Substitutions in a nanobody against UPF0102 protein XPR_3720

The target was UPF0102 protein XPR_3720 from Xanthomonas arboricola pv. pruni.

Target sequence: MPAARQQRGAAVEAAARALLEQAGLRLVVGNANYRGGELDLVMRDGQALVFVEVRYRRDNRFGGGAASVDARKRRKLVLAAQLFLAHHPALATLPCRFDVVEASGEPPVLNWIRDAFRADDC

Starting nanobody, numbered sequentially along the chain: QVQLQESGGGLVQAGGSLRLTCALSERASSADTLGWFRQPPGKEREFVASLRLSDGRTHYTDSVKGRFTISRDNAENTLYLQMNSLKTEDTAVYYCAAIESLDDNGYTVRVYWGQGTQVTVSS

In silico complex, binder last:
Amino acid sequence: MPAARQQRGAAVEAAARALLEQAGLRLVVGNANYRGGELDLVMRDGQALVFVEVRYRRDNRFGGGAASVDARKRRKLVLAAQLFLAHHPALATLPCRFDVVEASGEPPVLNWIRDAFRADDC
Amino acid sequence: QVQLQESGGGLVQAGGSLRLTCALSERASSADTLGWFRQPPGKEREFVASLRLSDGRTHYTDSVKGRFTISRDNAENTLYLQMNSLKTEDTAVYYCAAIESLDDNGYTVRVYWGQGTQVTVSS
């Protein structure tokens, strides 16, 4: 059911935000949509700007090793982050990183992977 | 198994107040964080408030800050959401959640959801 899958994705994204906020990150913006792609969550971790990809996996239930985001998706995320920073110049000088929150199973298990991949010009 | 049951929803006029209650099973004592989420009509489920059990630290989404208060009664194993100065945009199904850490650093968690209680704020 596409609608049920979309609602599960949103519930997982809301839980991911709660996880990150309890760890001390602060929300800058959620669900930012730009022509180059979407950013699920943009957060601050102290002086760092953190772009968070939230994804639900049905196939691979092993954590850690399945944390990689494929190269095409990484490029789309990097472009979306660059467009976000162009529209928010006050944030553009902050160091930044990309994190992933993976979700699987029912009830869902969320796995937060800090600094999951690097972009040259964050 | 962790079980969560919400109650206290209903119809209220804008500006009014409601208190939501979430009864937690005794197995919910393994949770590190309790929370409230909501799903407005035609929209996605969103975070409202959370309470970390170890130190009582709370977090709120911006749209409810100053109006909503999350709290817990340890003796009754009950989580509350006091909602004041309600607005029509607060209309949603409200869900209780329990978040259990599966590792020592809190990077891996399991999330349990309740069944939801309807809150309707009329203008």

All structures and binding effects described here were computed rather than measured, and may be mistaken.

1. According to the structural model, I99->F and Y107->Q, both in the binder's CDR3, greatly increased binding over the starting design. I99 had only grazed the target's A18, whereas the larger F99 lay against A15 on the same helix. Q107 kept the backbone hydrogen bond to the target's W112 but gave up the tyrosine's packing with W112 and R114. Binder V111 also gained contact with target L110. Better nonpolar coverage of the helix may explain the gain, although neither substitution was tested alone. Both were carried forward.

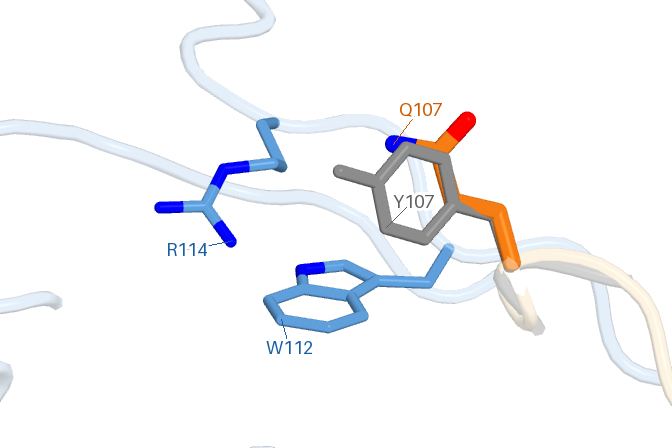
Y107->Q beside target W112 and R114, with the old side chain in gray, the new one in orange and target residues in blue. Dashes in these pictures mark polar contacts in a single prediction; some don't hold up in repeat predictions, and the text doesn't count them.

2. The mutant combining H59->G and L102->I seemingly had a far lower predicted affinity than the best design so far. In CDR2, H59 had packed against and hydrogen-bonded to the target's E21 and Q22; glycine retained only a faint contact with Q22. In CDR3, I102 met the target's V109 as leucine had. Removal of the histidine ring was therefore the likelier cause.

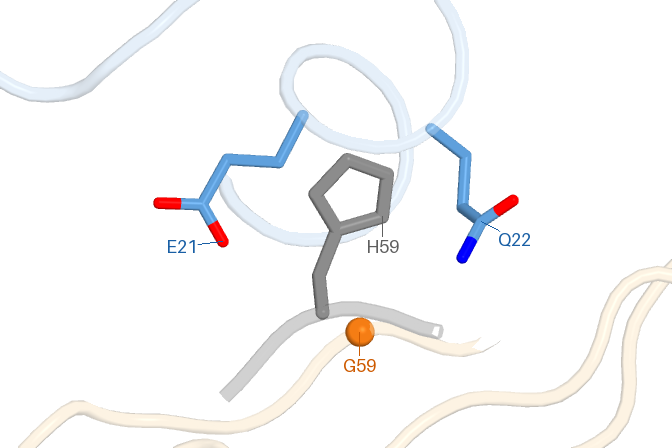
H59->G beside target E21 and Q22.

3. What was modeled next was D32->N with Q107->L, and the pair appeared to enhance binding. Neither residue at CDR1 position 32 touched the target consistently. L107 kept the backbone hydrogen bond and restored packing with the target's W112 and R114, plausibly because leucine suits an indole ring and the aliphatic stem of arginine. The removal of a negative charge at position 32 may also have contributed. Both substitutions were kept.

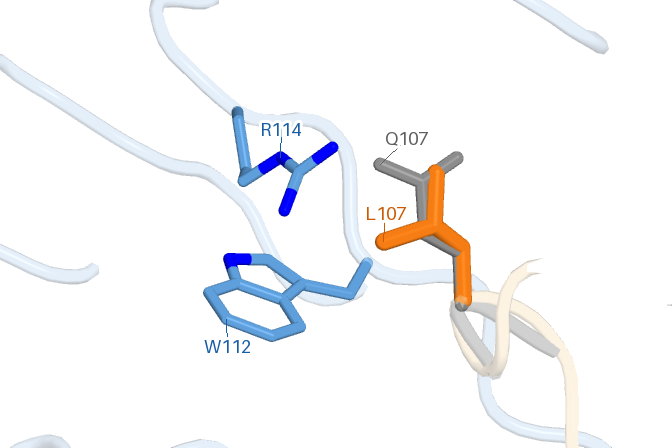
Q107->L beside target W112 and R114.

4. If L107->P was made, binding was predicted to be poorer. Proline still packed against the target's W112 and kept a backbone hydrogen bond to it, but no longer reached R114. Framework residue F47 also lost contact with target E21. The compact, rigid ring probably covered this patch less well than leucine, which stayed.

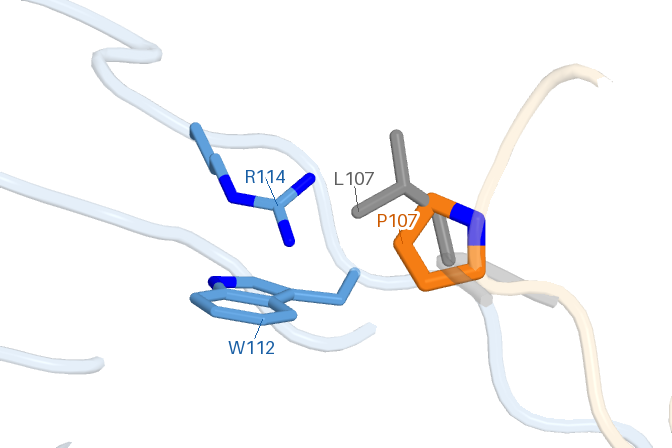
L107->P beside target W112 and R114.

5. According to the model, L107->V with V111->Y sharply decreased binding. The mutant could not be placed reliably on the target, so its contacts were unknown. Binder V111 had sat between the target's helical A15 and strand residue L110, with its backbone hydrogen-bonded to P108. Tyrosine may have been too bulky there, though the shorter side chain at 107 could have shared the blame.

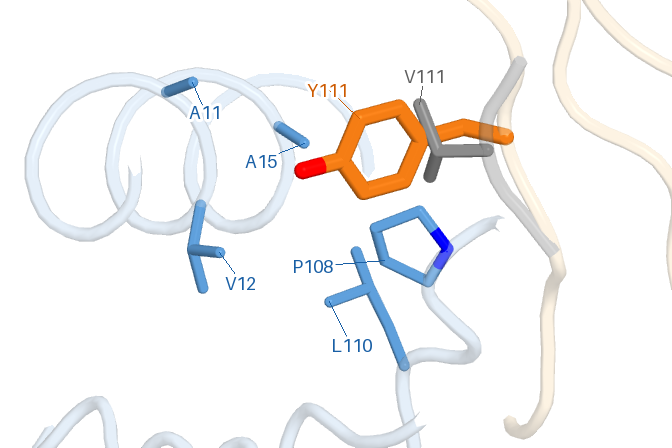
V111->Y among target A11, V12, A15, P108 and L110.

6. With L51->V and V111->T, the computed affinity was seemingly lower than that of the best design so far. CDR2 position 51 only brushed the target's Q22, before and after. T111 kept the backbone pairing with target P108 and the contact with L110, and added a hydrogen bond to the P108 backbone, but lost A15. Since threonine is about the size of valine, the result suggested that a hydroxyl was a poor exchange for a methyl group at this nonpolar site.

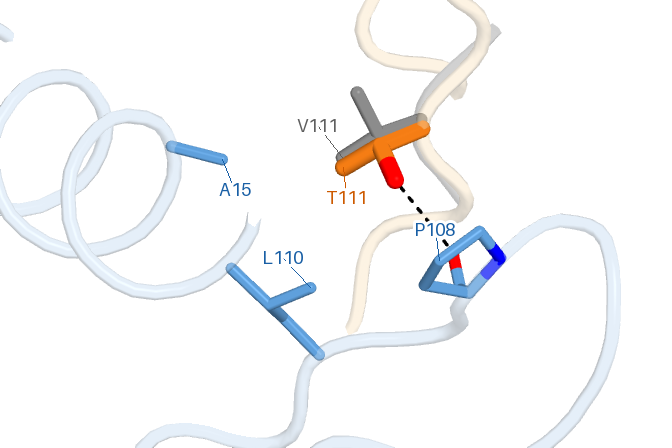
V111->T beside target A15, P108 and L110.

7. The substitutions modeled here were H59->N and V111->W, and they appeared to impair binding severely. N59 lost the histidine's contact with target E21 and found no lasting replacement. W111 stayed against target A15 and bonded to P108, but exchanged L110 for A18. Binder F99 and W113 gained helix contacts, while framework residues F37, E44 and F47 lost theirs with A15, A10 and A18, respectively. The large indole may have shifted the nanobody along the helix, although either substitution could have been costly.

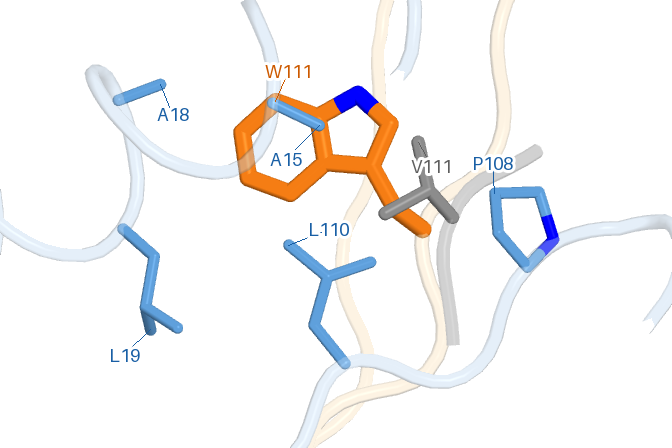
V111->W among target A15, A18, L19, P108 and L110.

8. If S50->Y and T108->E were made together, binding was expected to be poorer. In CDR2, S50 had hydrogen-bonded to the target's Q22, against which tyrosine merely rested. In CDR3, T108 had hydrogen-bonded to target N111, whereas glutamate lay against target V109 instead. Binder F47 also lost contact with A18 and E21. Small hydroxyl side chains apparently suited these amide partners, but the separate effects were not resolved.

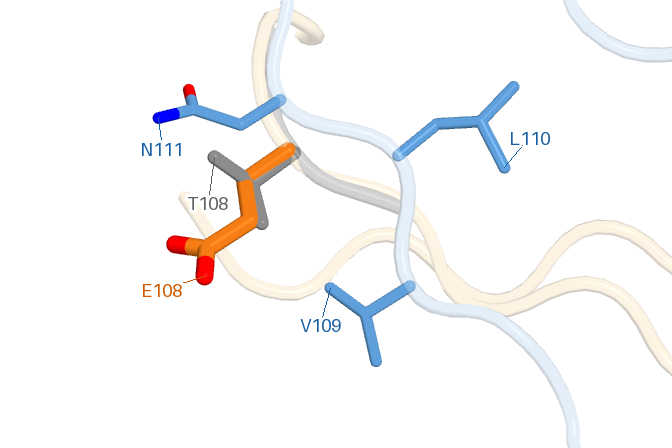
T108->E beside target V109, L110 and N111.

9. According to the structural model, V109->A with V111->G greatly decreased binding, and no dependable arrangement of the complex emerged. The binder's valines had covered the target's L19, A15 and L110 while pairing through their backbones with L110 and P108. Trimming them removed nonpolar surface and the beta-branching that favors an extended chain, which probably undermined both packing and pairing.

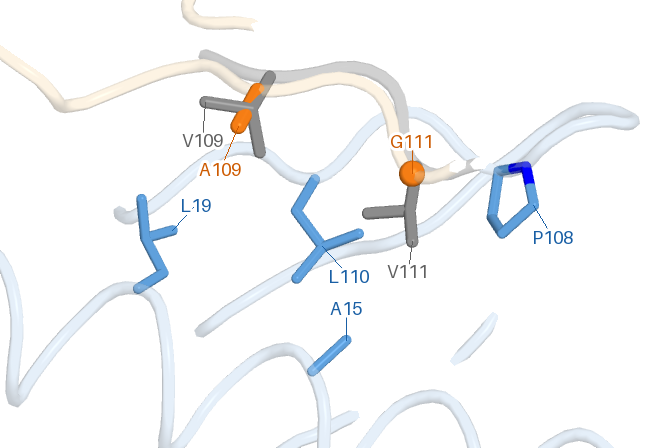
V109->A and V111->G beside target A15, L19, P108 and L110.

10. The mutant carrying G106->P and V109->I in CDR3 seemingly had a lower predicted affinity than the best design so far. Position 106 still just skimmed the target's L19, and I109 preserved valine's packing with L19 and backbone bond to L110. Elsewhere, binder F47 lost target E21, and binder E44 moved away from the like-charged target E13. The contacts offered no clear explanation; proline may have constrained the loop, or isoleucine may have fitted less comfortably.

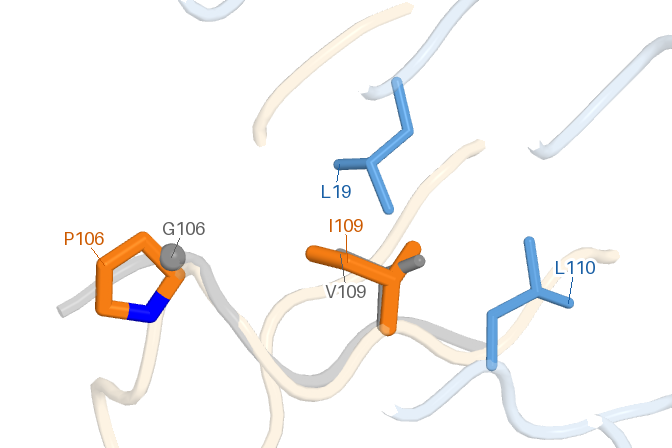
V109->I and G106->P, with target L19 and L110.

11. What was modeled in this case was T33->I in CDR1, and it appeared to enhance binding. Both side chains lay against the target's Q22, but isoleucine offered more nonpolar surface, which may have suited the glutamine's methylene groups. The backbone of binder R57 gained a hydrogen bond to Q22. As in the preceding mutant, E44 drew away from E13 and F47 lost E21, so those shifts alone did not decide the outcome. I33 was carried forward.

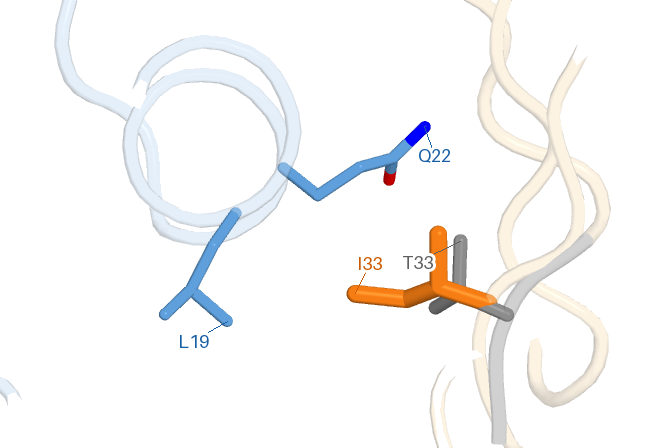
T33->I beside target L19 and Q22.

12. If V111->W was made alone, predicted binding was much poorer. Tryptophan retained valine's contacts with the target's A15, L110 and P108 and even reached V12, but binder R57 lost its backbone bond to Q22. This mutant showed that tryptophan was unfavorable without any change at 59, presumably because its bulk disturbed the seating of the wider interface.

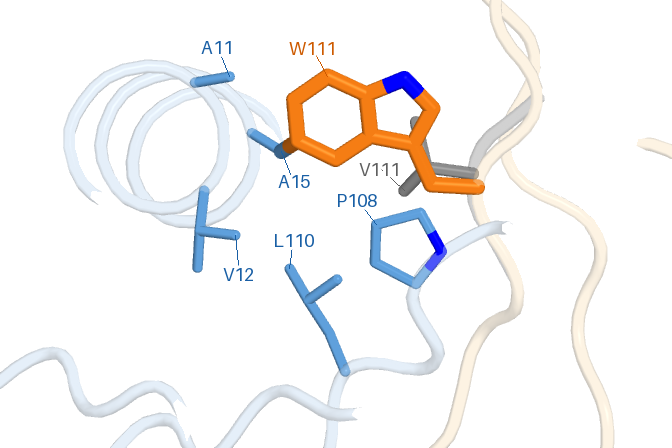
V111->W among target A11, V12, A15, P108 and L110.

13. According to the model, R52->E with R110->K strongly decreased binding. In CDR2, R52 had hydrogen-bonded to the backbone of the target's Q22; glutamate hardly touched that residue, although binder R57 gained such a bond. In CDR3, K110 kept arginine's charge and its contacts with target P107 and V109. The charge reversal was the more plausible cause, since the exposed carbonyls at the end of a helix welcome a positive hydrogen-bond donor and repel a carboxylate.

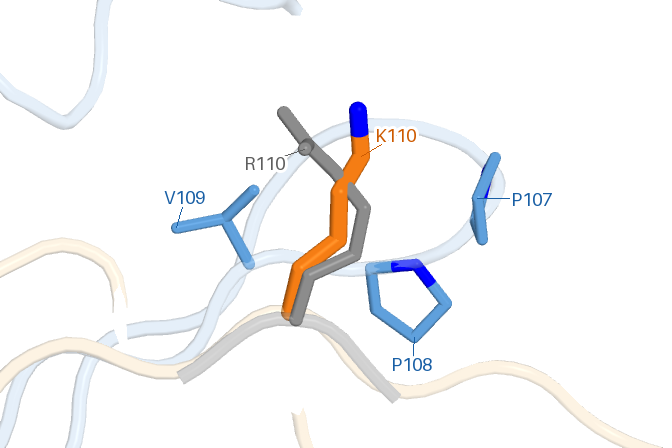
R110->K beside target P107, P108 and V109.

14. With G106->Q, the computed affinity was seemingly about the same as that of the best design so far. Glutamine, like glycine, had only marginal contact with the target's L19, suggesting that the added side chain found little to engage. Glycine was retained.

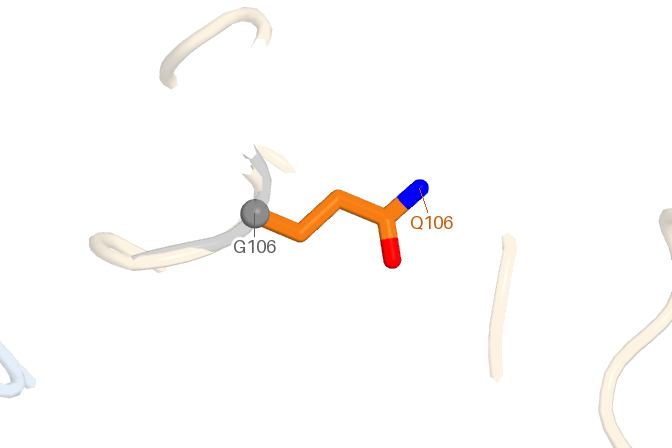
G106->Q, with no target residue close enough to be drawn.

15. The substitution modeled here was L107->F, and it appeared to leave binding essentially unaffected. Phenylalanine reproduced leucine's backbone bond to the target's W112 and its packing with W112 and R114. An aromatic ring apparently offered no advantage, and leucine remained.

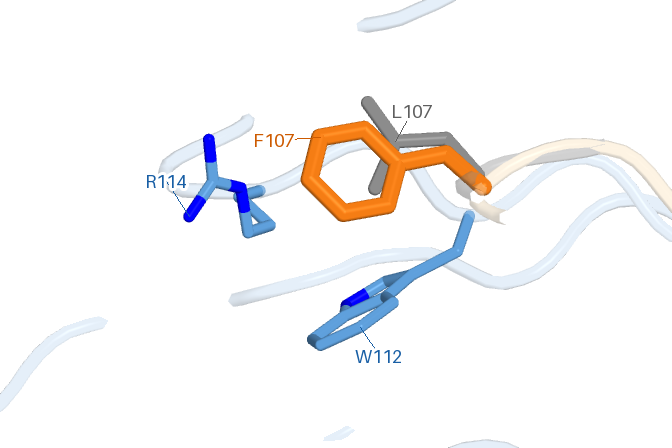
L107->F beside target W112 and R114.

16. If L107->H was made, binding was predicted to be comparable. The more polar histidine kept the same backbone bond and also spanned the target's W112 and R114. Covering both residues thus seemed to matter more than being strictly hydrophobic. Leucine was again retained.

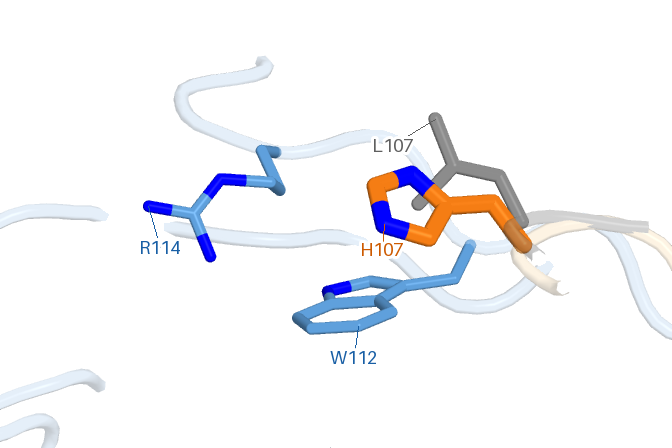
L107->H beside target W112 and R114.

The best design overall was mutant 11, which differed from the start by D32->N, T33->I, I99->F and Y107->L. It was predicted to bind far better than the starting nanobody, with a confidently modeled interface.

Final sequence: QVQLQESGGGLVQAGGSLRLTCALSERASSANILGWFRQPPGKEREFVASLRLSDGRTHYTDSVKGRFTISRDNAENTLYLQMNSLKTEDTAVYYCAAFESLDDNGLTVRVYWGQGTQVTVSS

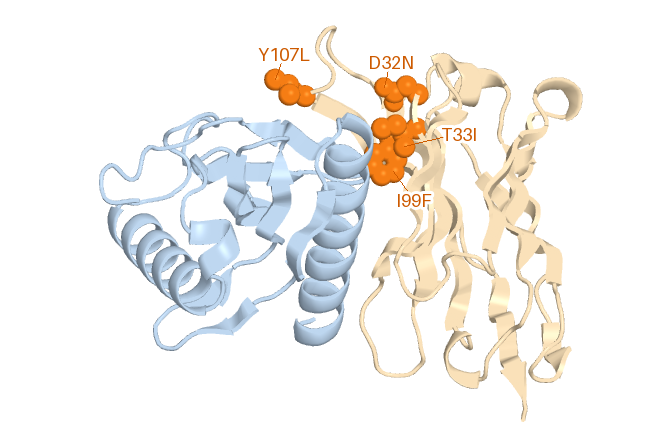
The final complex, with the target in pale blue, the binder in pale orange and the side chains that differ from the start as orange spheres.

The predictions favored a binder that paired its CDR3 backbone, at positions 107, 109 and 111, with the target's W112, L110 and P108 while covering the neighboring helix. Valine was preferred at binder positions 109 and 111; every mutant with a larger, smaller or more polar residue at 111 fared worse. Leucine, phenylalanine and histidine served about equally at 107, spanning target W112 and R114, whereas proline did not. Binder F99, with framework F37, F47 and W113, supplied aromatic cover for the target's A11, A14, A15 and A18.

Around the target's E21 and Q22, the predictions favored nonpolar I33 alongside hydrogen-bonding S50, R52 and H59, while binder T108 supplied a similar polar link to target N111. The clearest substitution to avoid was tryptophan at 111. Evidence from paired substitutions also argued against an acid at 52 or 108, tyrosine at 50, a smaller residue at 59 and proline at 106.